The target, uracil phosphoribosyltransferase from Myxococcus xanthus: MEFPNCTVVDHPLVKHKLTQMRRVETSTASFRALLQEISLLLAYEALRDLKVREEDIQTPMARTVAPVLDGKKLVLVAIMRAGQGILDGMLQLVPSARVGHIGLYRDPETLSPVEYYYRVPGQLADRDVVVCDPMLATGNSAVAALQRLKKSKPGSLRFVCLLACPEGLTNLREHHPDVHVYTAAIDERLDEHGYILPGLGDAGDRLFGTK

The starting design, an 82-residue minibinder: SRKVLLDLGFDLILELHAISGNFDFNNLIDELPREGVKAKNPKQFVRNLIKKLEKLVAKLPPDDRRKAEKAVARTKREVESQ

The site on the target combined helical residues (R32, Q36, R81, Q84, G85, D88, L207, F208), strand residues (H101, Y105, Y116, Y117, R119) and the loop residues M80 and T210. It thus offered aromatic surfaces interspersed with charges. The starting binder met it with F10, D11, L14 and H17 from helix 1, and with F23, N26, N27, I29, D30 and P33 from helix 2.

All structures and binding effects described here were computed, and none was measured. Each mutant was made from the best design so far, called the incumbent, and compared with it.

With H17→Y, the binder's predicted grip on the target loosened. Like histidine, tyrosine lay against the target's Q84 and D88 and hydrogen-bonded to D88, so the local contacts did not explain the result. Elsewhere, binder F10 lost touch with target M80, perhaps because the longer side chain nudged helix 1.

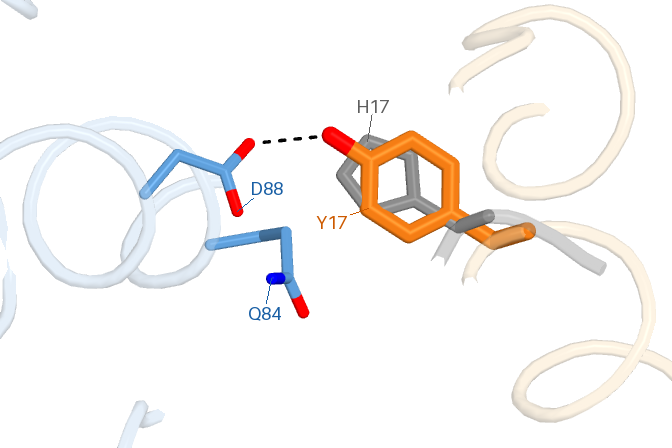
H17→Y beside target Q84 and D88, with the old side chain in gray, the new one in orange and target residues in blue. Throughout, dashed lines are the polar contacts of just the one model drawn; only those that persist from model to model count as bonds in the text.

With H17→K in place, the modelled binder appeared to underperform the incumbent. Lysine formed a salt bridge with target D88 but gave up the ring's packing against Q84 and D88. Binder F23 also came away from the target's R32, L207 and F208. A complementary charge apparently could not repay the lost packing.

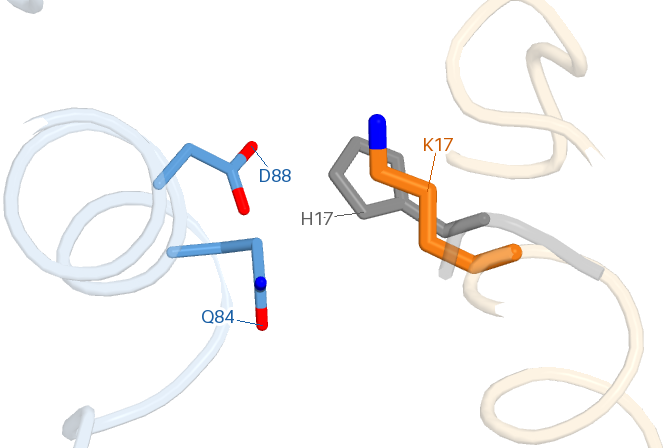
H17→K, shown with target Q84 and D88.

D7→W, when placed in the incumbent, left predicted binding about where it was. This helix 1 aspartate had only grazed the target's Y116, Y117 and R119. Tryptophan rested against target Y117 and Y118 and hydrogen-bonded to the Y116 backbone, while binder N27 lost its hydrogen bond to the backbone of target F208. Gains and losses may have cancelled, and D7 stayed.

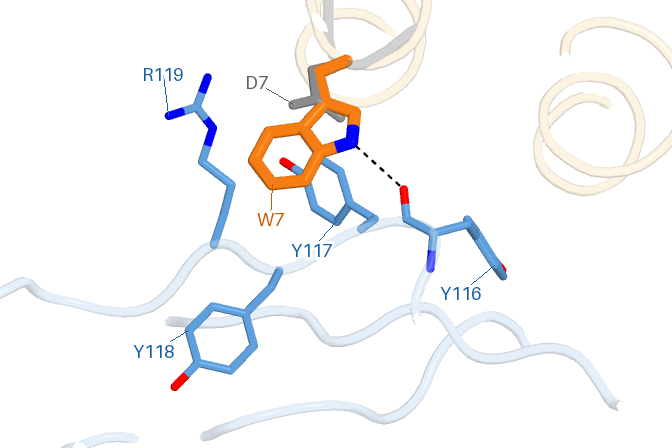
D7→W near target Y116, Y117, Y118 and R119.

Carrying F23→Y, the binder was predicted to interact more strongly with the target than the incumbent did. This helix 2 ring kept its contacts with the target's R32, G85, L207 and F208 and added a hydrogen bond to D88. Binder I29 also gained contact with target Y116. Tyrosine probably suited the spot because its hydroxyl could serve a nearby carboxylate at no cost to aromatic packing. The mutant became the incumbent.

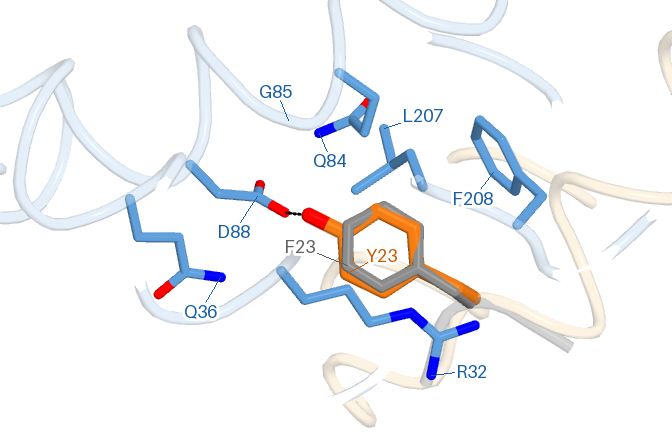
F23→Y among target R32, Q36, Q84, G85, D88, L207 and F208.

H17→Y, now tried alongside Y23, was predicted to weaken binding. Tyrosine again reproduced histidine's contacts with target Q84 and D88. Binder N27 reached target T210, but the binder's Y23, I29 and D30 lost packing against the target's G85, Y116 and R81, respectively. The same outcome in two backgrounds suggested that the larger ring was accommodated at the expense of other positions.

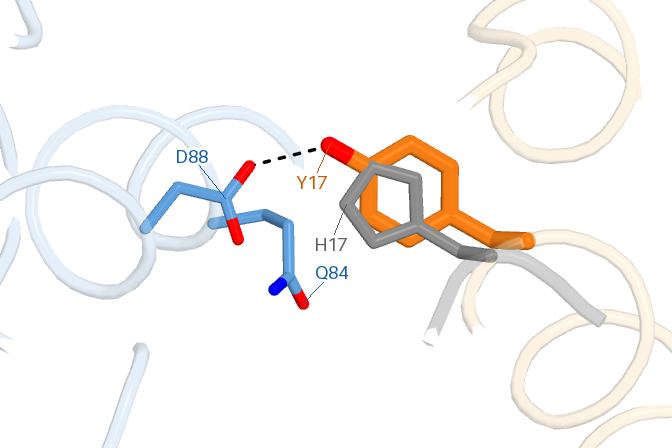
H17→Y next to target Q84 and D88.

The computed grip of the L14→N mutant was looser than the incumbent's. From helix 1, leucine had nestled among the target's M80, H101 and Y117, whereas asparagine retained only H101. Among other shifts, binder H17 gained a hydrogen bond to target Q84 and binder N27 lost its bond to target F208. A polar amide was probably a poor replacement in this largely hydrophobic patch, since burying it means stripping away water.

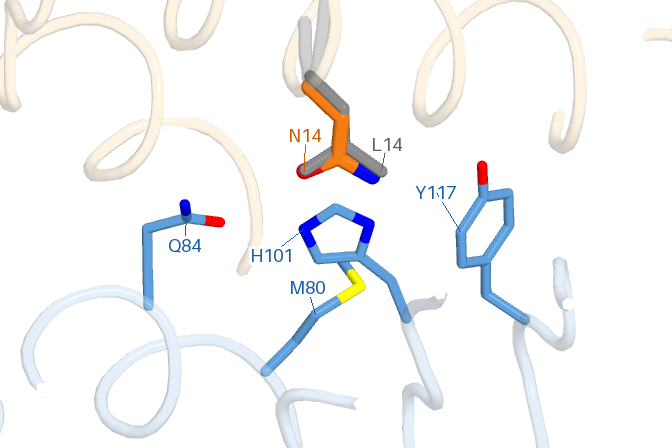
L14→N with target M80, Q84, H101 and Y117.

With D11→M in place, the binder fell short of the incumbent in predicted binding. The helix 1 aspartate had made a hydrogen bond to target Y117 and a salt bridge with target R119, and methionine merely brushed those residues. Binder Y23 picked up a hydrogen bond to target Q36 amid other rearrangements, but the missing charge pair was the likeliest cause of the decline.

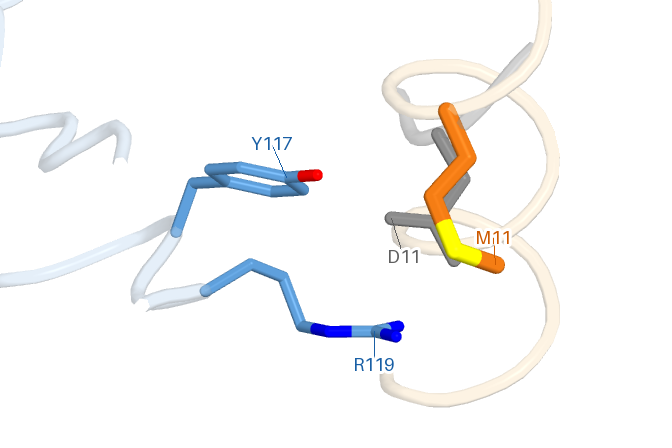
D11→M beside target Y117 and R119.

L14→Y, introduced into the incumbent, shifted modelled binding unfavorably. Tyrosine touched the same target residues as leucine: M80, H101 and Y117. The differences lay along helix 2, where binder R34 and V37 reached target Y105, but binder N27 lost its hydrogen bond to target F208 and binder D30 came close to the like charge of target D205. The extra bulk may have altered how the whole binder sat.

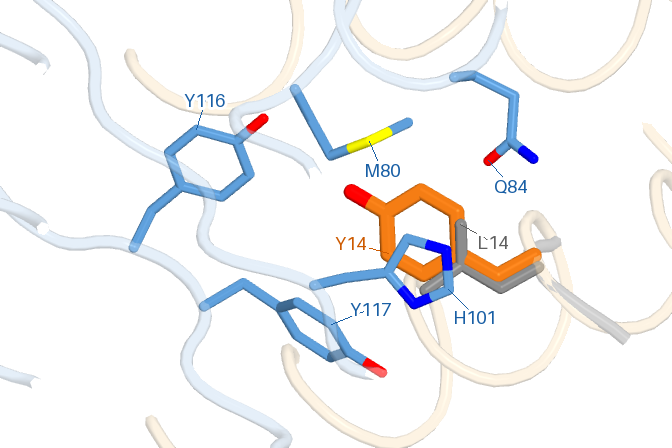
L14→Y among target M80, Q84, H101, Y116 and Y117.

Carrying D11→H, the binder formed a weaker predicted interaction than the incumbent. Histidine leaned against target R119 and hydrogen-bonded to it, but the salt bridge and the hydrogen bond to target Y117 were gone. Taken with the methionine mutant, this suggested that polarity alone was insufficient opposite the arginine, and that the negative charge mattered.

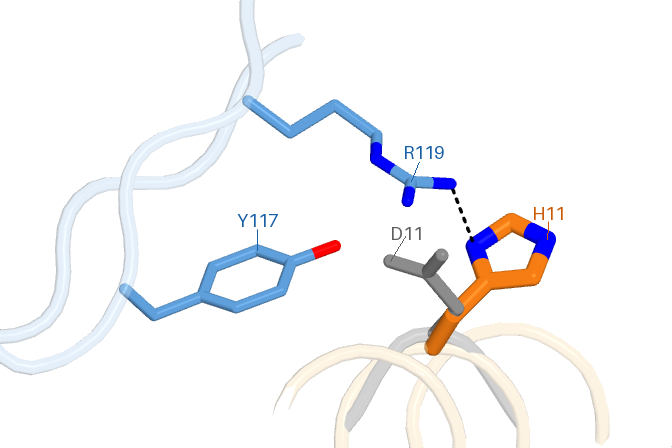
D11→H, shown with target Y117 and R119.

In the computational screen, P33→V was predicted to strengthen binding. Proline had contacted the target's Y105 and Y116, while valine contacted only Y116, and binder N27 lost its hydrogen bond to target F208. The contacts therefore did not explain the gain. A plausible cause lay within helix 2, since proline lacks the backbone NH needed for helical hydrogen bonding and valine supplies it. This mutant, with Y23 and V33, became the incumbent.

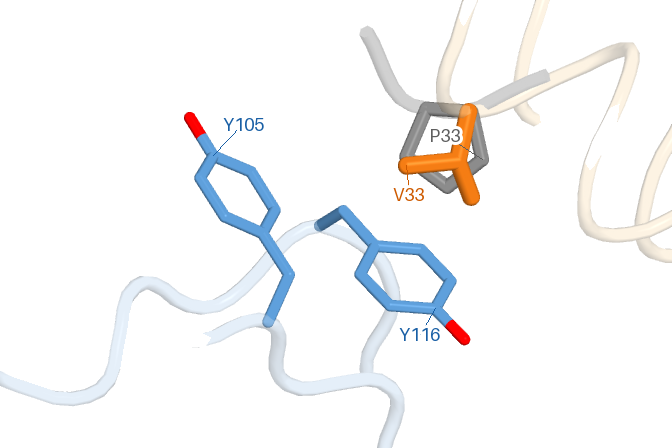
P33→V near target Y105 and Y116.

With I29→V and V33→P together, the predicted grip loosened greatly. The shorter side chain at binder position 29 held on to target M80 but lost Y116, and the restored proline made no lasting contact with the target. Neither position now engaged target Y116, which may account for the size of the drop, although the mutant could not show how much each change contributed.

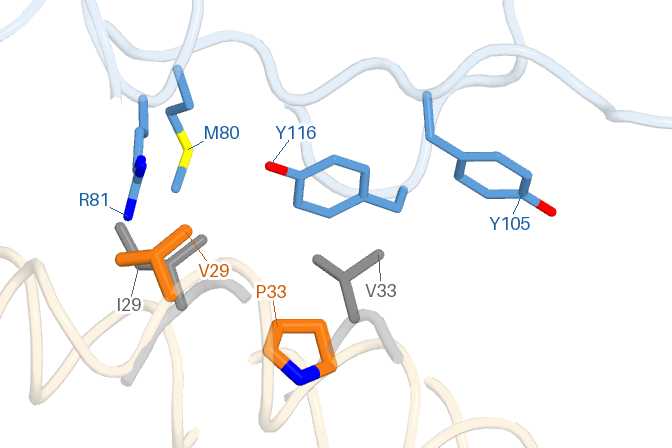
I29→V and V33→P with target M80, R81, Y105 and Y116.

With N26→F in place, the binder appeared roughly to match the incumbent in computed binding. The helix 2 asparagine had touched only target F208, and phenylalanine reached R81 and Q84 as well. However, the binder's F10, H17 and D30 lost packing against the target's M80, D88 and R81, respectively. The larger side chain seemed to redistribute contact, and it was not kept.

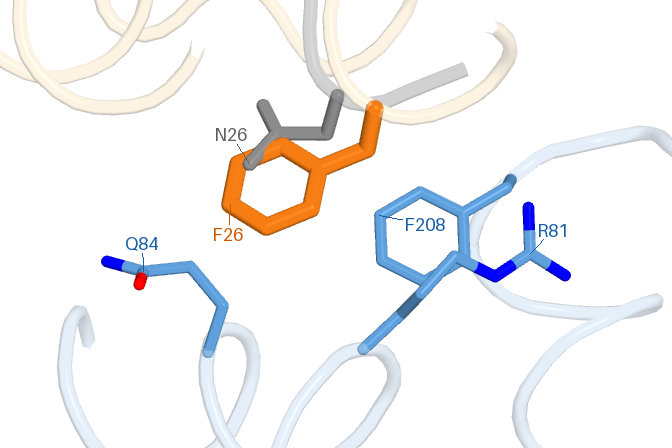
N26→F beside target R81, Q84 and F208.

I29→V and V37→M, placed together in the incumbent, shifted predicted binding slightly for the better. Binder V29 kept isoleucine's contacts with target M80 and Y116 and added R81. Farther along helix 2, where V37 had found no stable partner, methionine reached the target's Y105 and Y116. Binder F10 lost target M80. A long, flexible, nonpolar side chain can fit well against aromatic rings, but neither change was tested alone, so the small gain belonged to the pair. Both passed into the new incumbent.

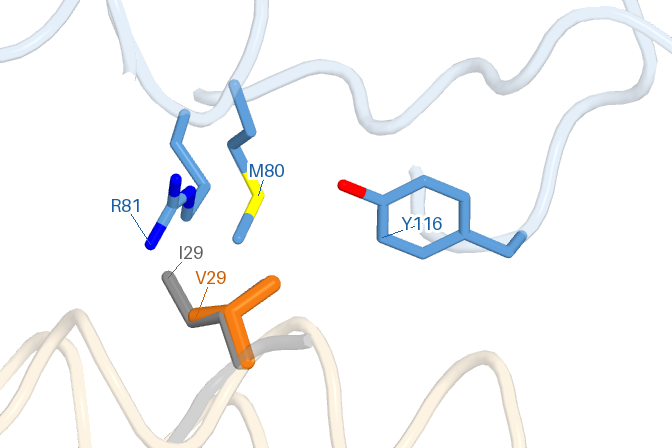
I29→V near target M80, R81 and Y116.

Carrying F10→L and N26→L, the binder was expected to interact about as strongly as the incumbent. Binder L10 preserved phenylalanine's contacts with target Y116 and Y117. Binder L26 kept target F208, added Q84 and hydrogen-bonded through its backbone to R81. An aromatic ring thus seemed dispensable at position 10, at least in this combination. Neither change was carried forward.

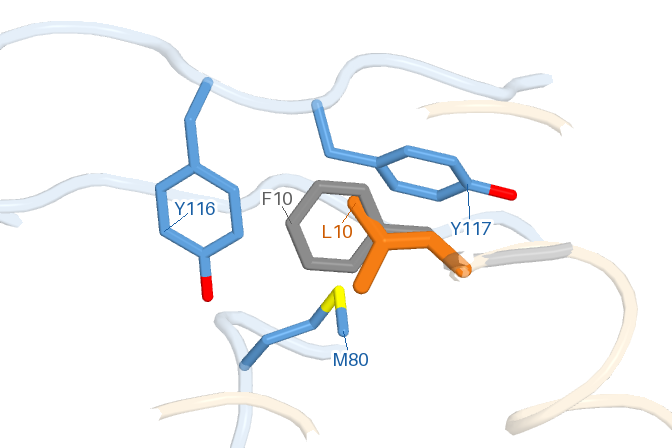
F10→L with target M80, Y116 and Y117.

N26→L on its own was predicted to leave binding essentially unchanged. Leucine added contact with target Q84 to the existing contact with F208. As with phenylalanine, more hydrophobic surface at this position brought no clear benefit, and the incumbent kept N26.

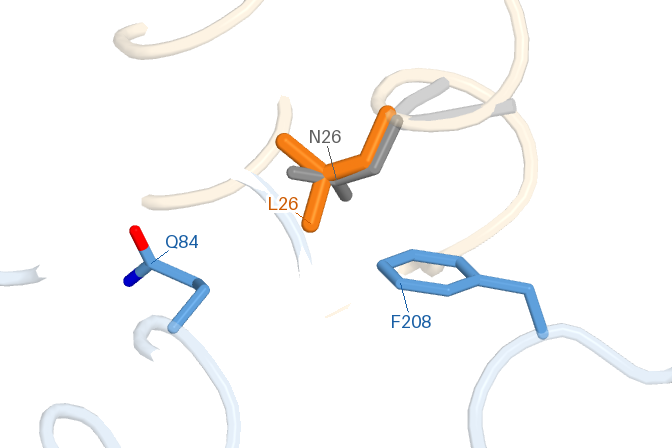
N26→L next to target Q84 and F208.

The modelled grip of the V33→P mutant loosened. In this incumbent, valine lay against the target's Y105 and Y116. Proline kept only Y116, and binder V29 came away from target R81 and Y116. Here the return to proline was isolated from other changes, and the result agreed with the earlier preference for valine, possibly because it gave helix 2 a better shape.

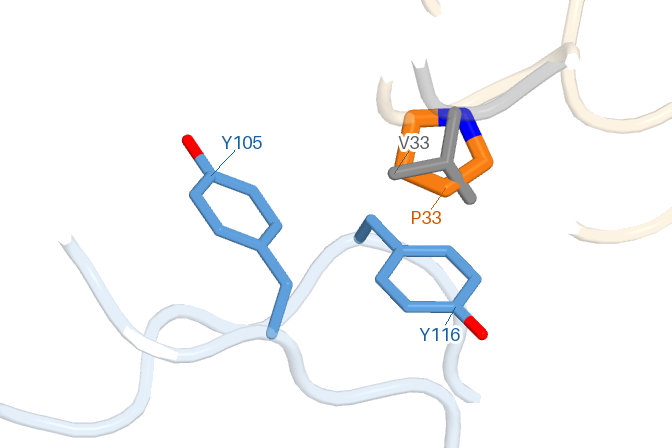
V33→P beside target Y105 and Y116.

With N27→E in place, the binder appeared about level with the incumbent in predicted binding. The helix 2 asparagine had hydrogen-bonded to target R81 and to the backbone of target F208. Glutamate only skimmed those residues, despite a charge complementary to the arginine. Those hydrogen bonds apparently contributed little on balance, and the change was not adopted.

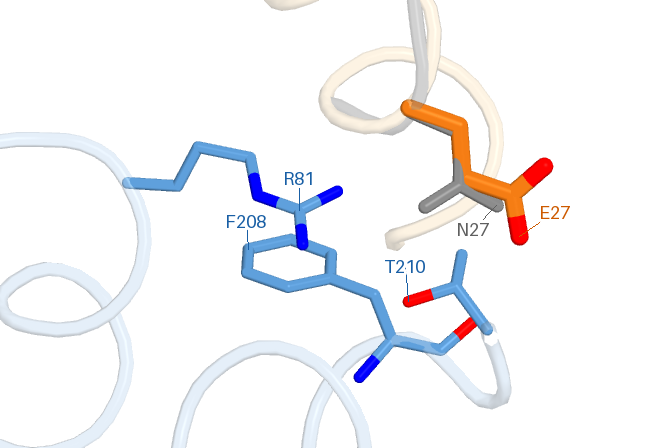
N27→E near target R81, F208 and T210.

The best design overall carried F23→Y, I29→V, P33→V and V37→M. It was predicted to bind far better than the starting design, and its interface was modelled with confidence.

Its sequence: SRKVLLDLGFDLILELHAISGNYDFNNLVDELVREGMKAKNPKQFVRNLIKKLEKLVAKLPPDDRRKAEKAVARTKREVESQ

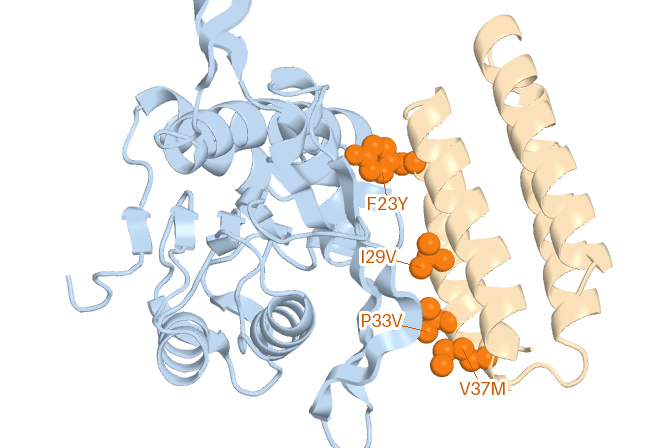
The whole final complex, with the target in pale blue, the binder in pale orange and the side chains that differ from the start as orange spheres.

On helix 1 of the binder, the predictions favored an aspartate at position 11 to pair with target R119 and Y117, a medium-sized hydrophobe such as leucine at 14 against target M80, H101 and Y117, and a compact histidine at 17 beside target Q84 and D88. On helix 2, they favored tyrosine at 23, which combined packing against target R32, L207 and F208 with a hydrogen bond to D88. They also favored a nonpolar stretch facing target M80, Y105 and Y116, made of valine at 33 and, more modestly and only as a pair, V29 and M37. Binder D30 formed a salt bridge with target R81 in the starting and final designs, but was never varied.

Binder positions 7, 10, 26 and 27 tolerated the changes tried without gaining from them, so added contact alone was a poor guide. The changes to avoid, according to the predictions, were loss of the charge at 11, a polar amide or bulky ring at 14, tyrosine or lysine at 17, and proline at 33.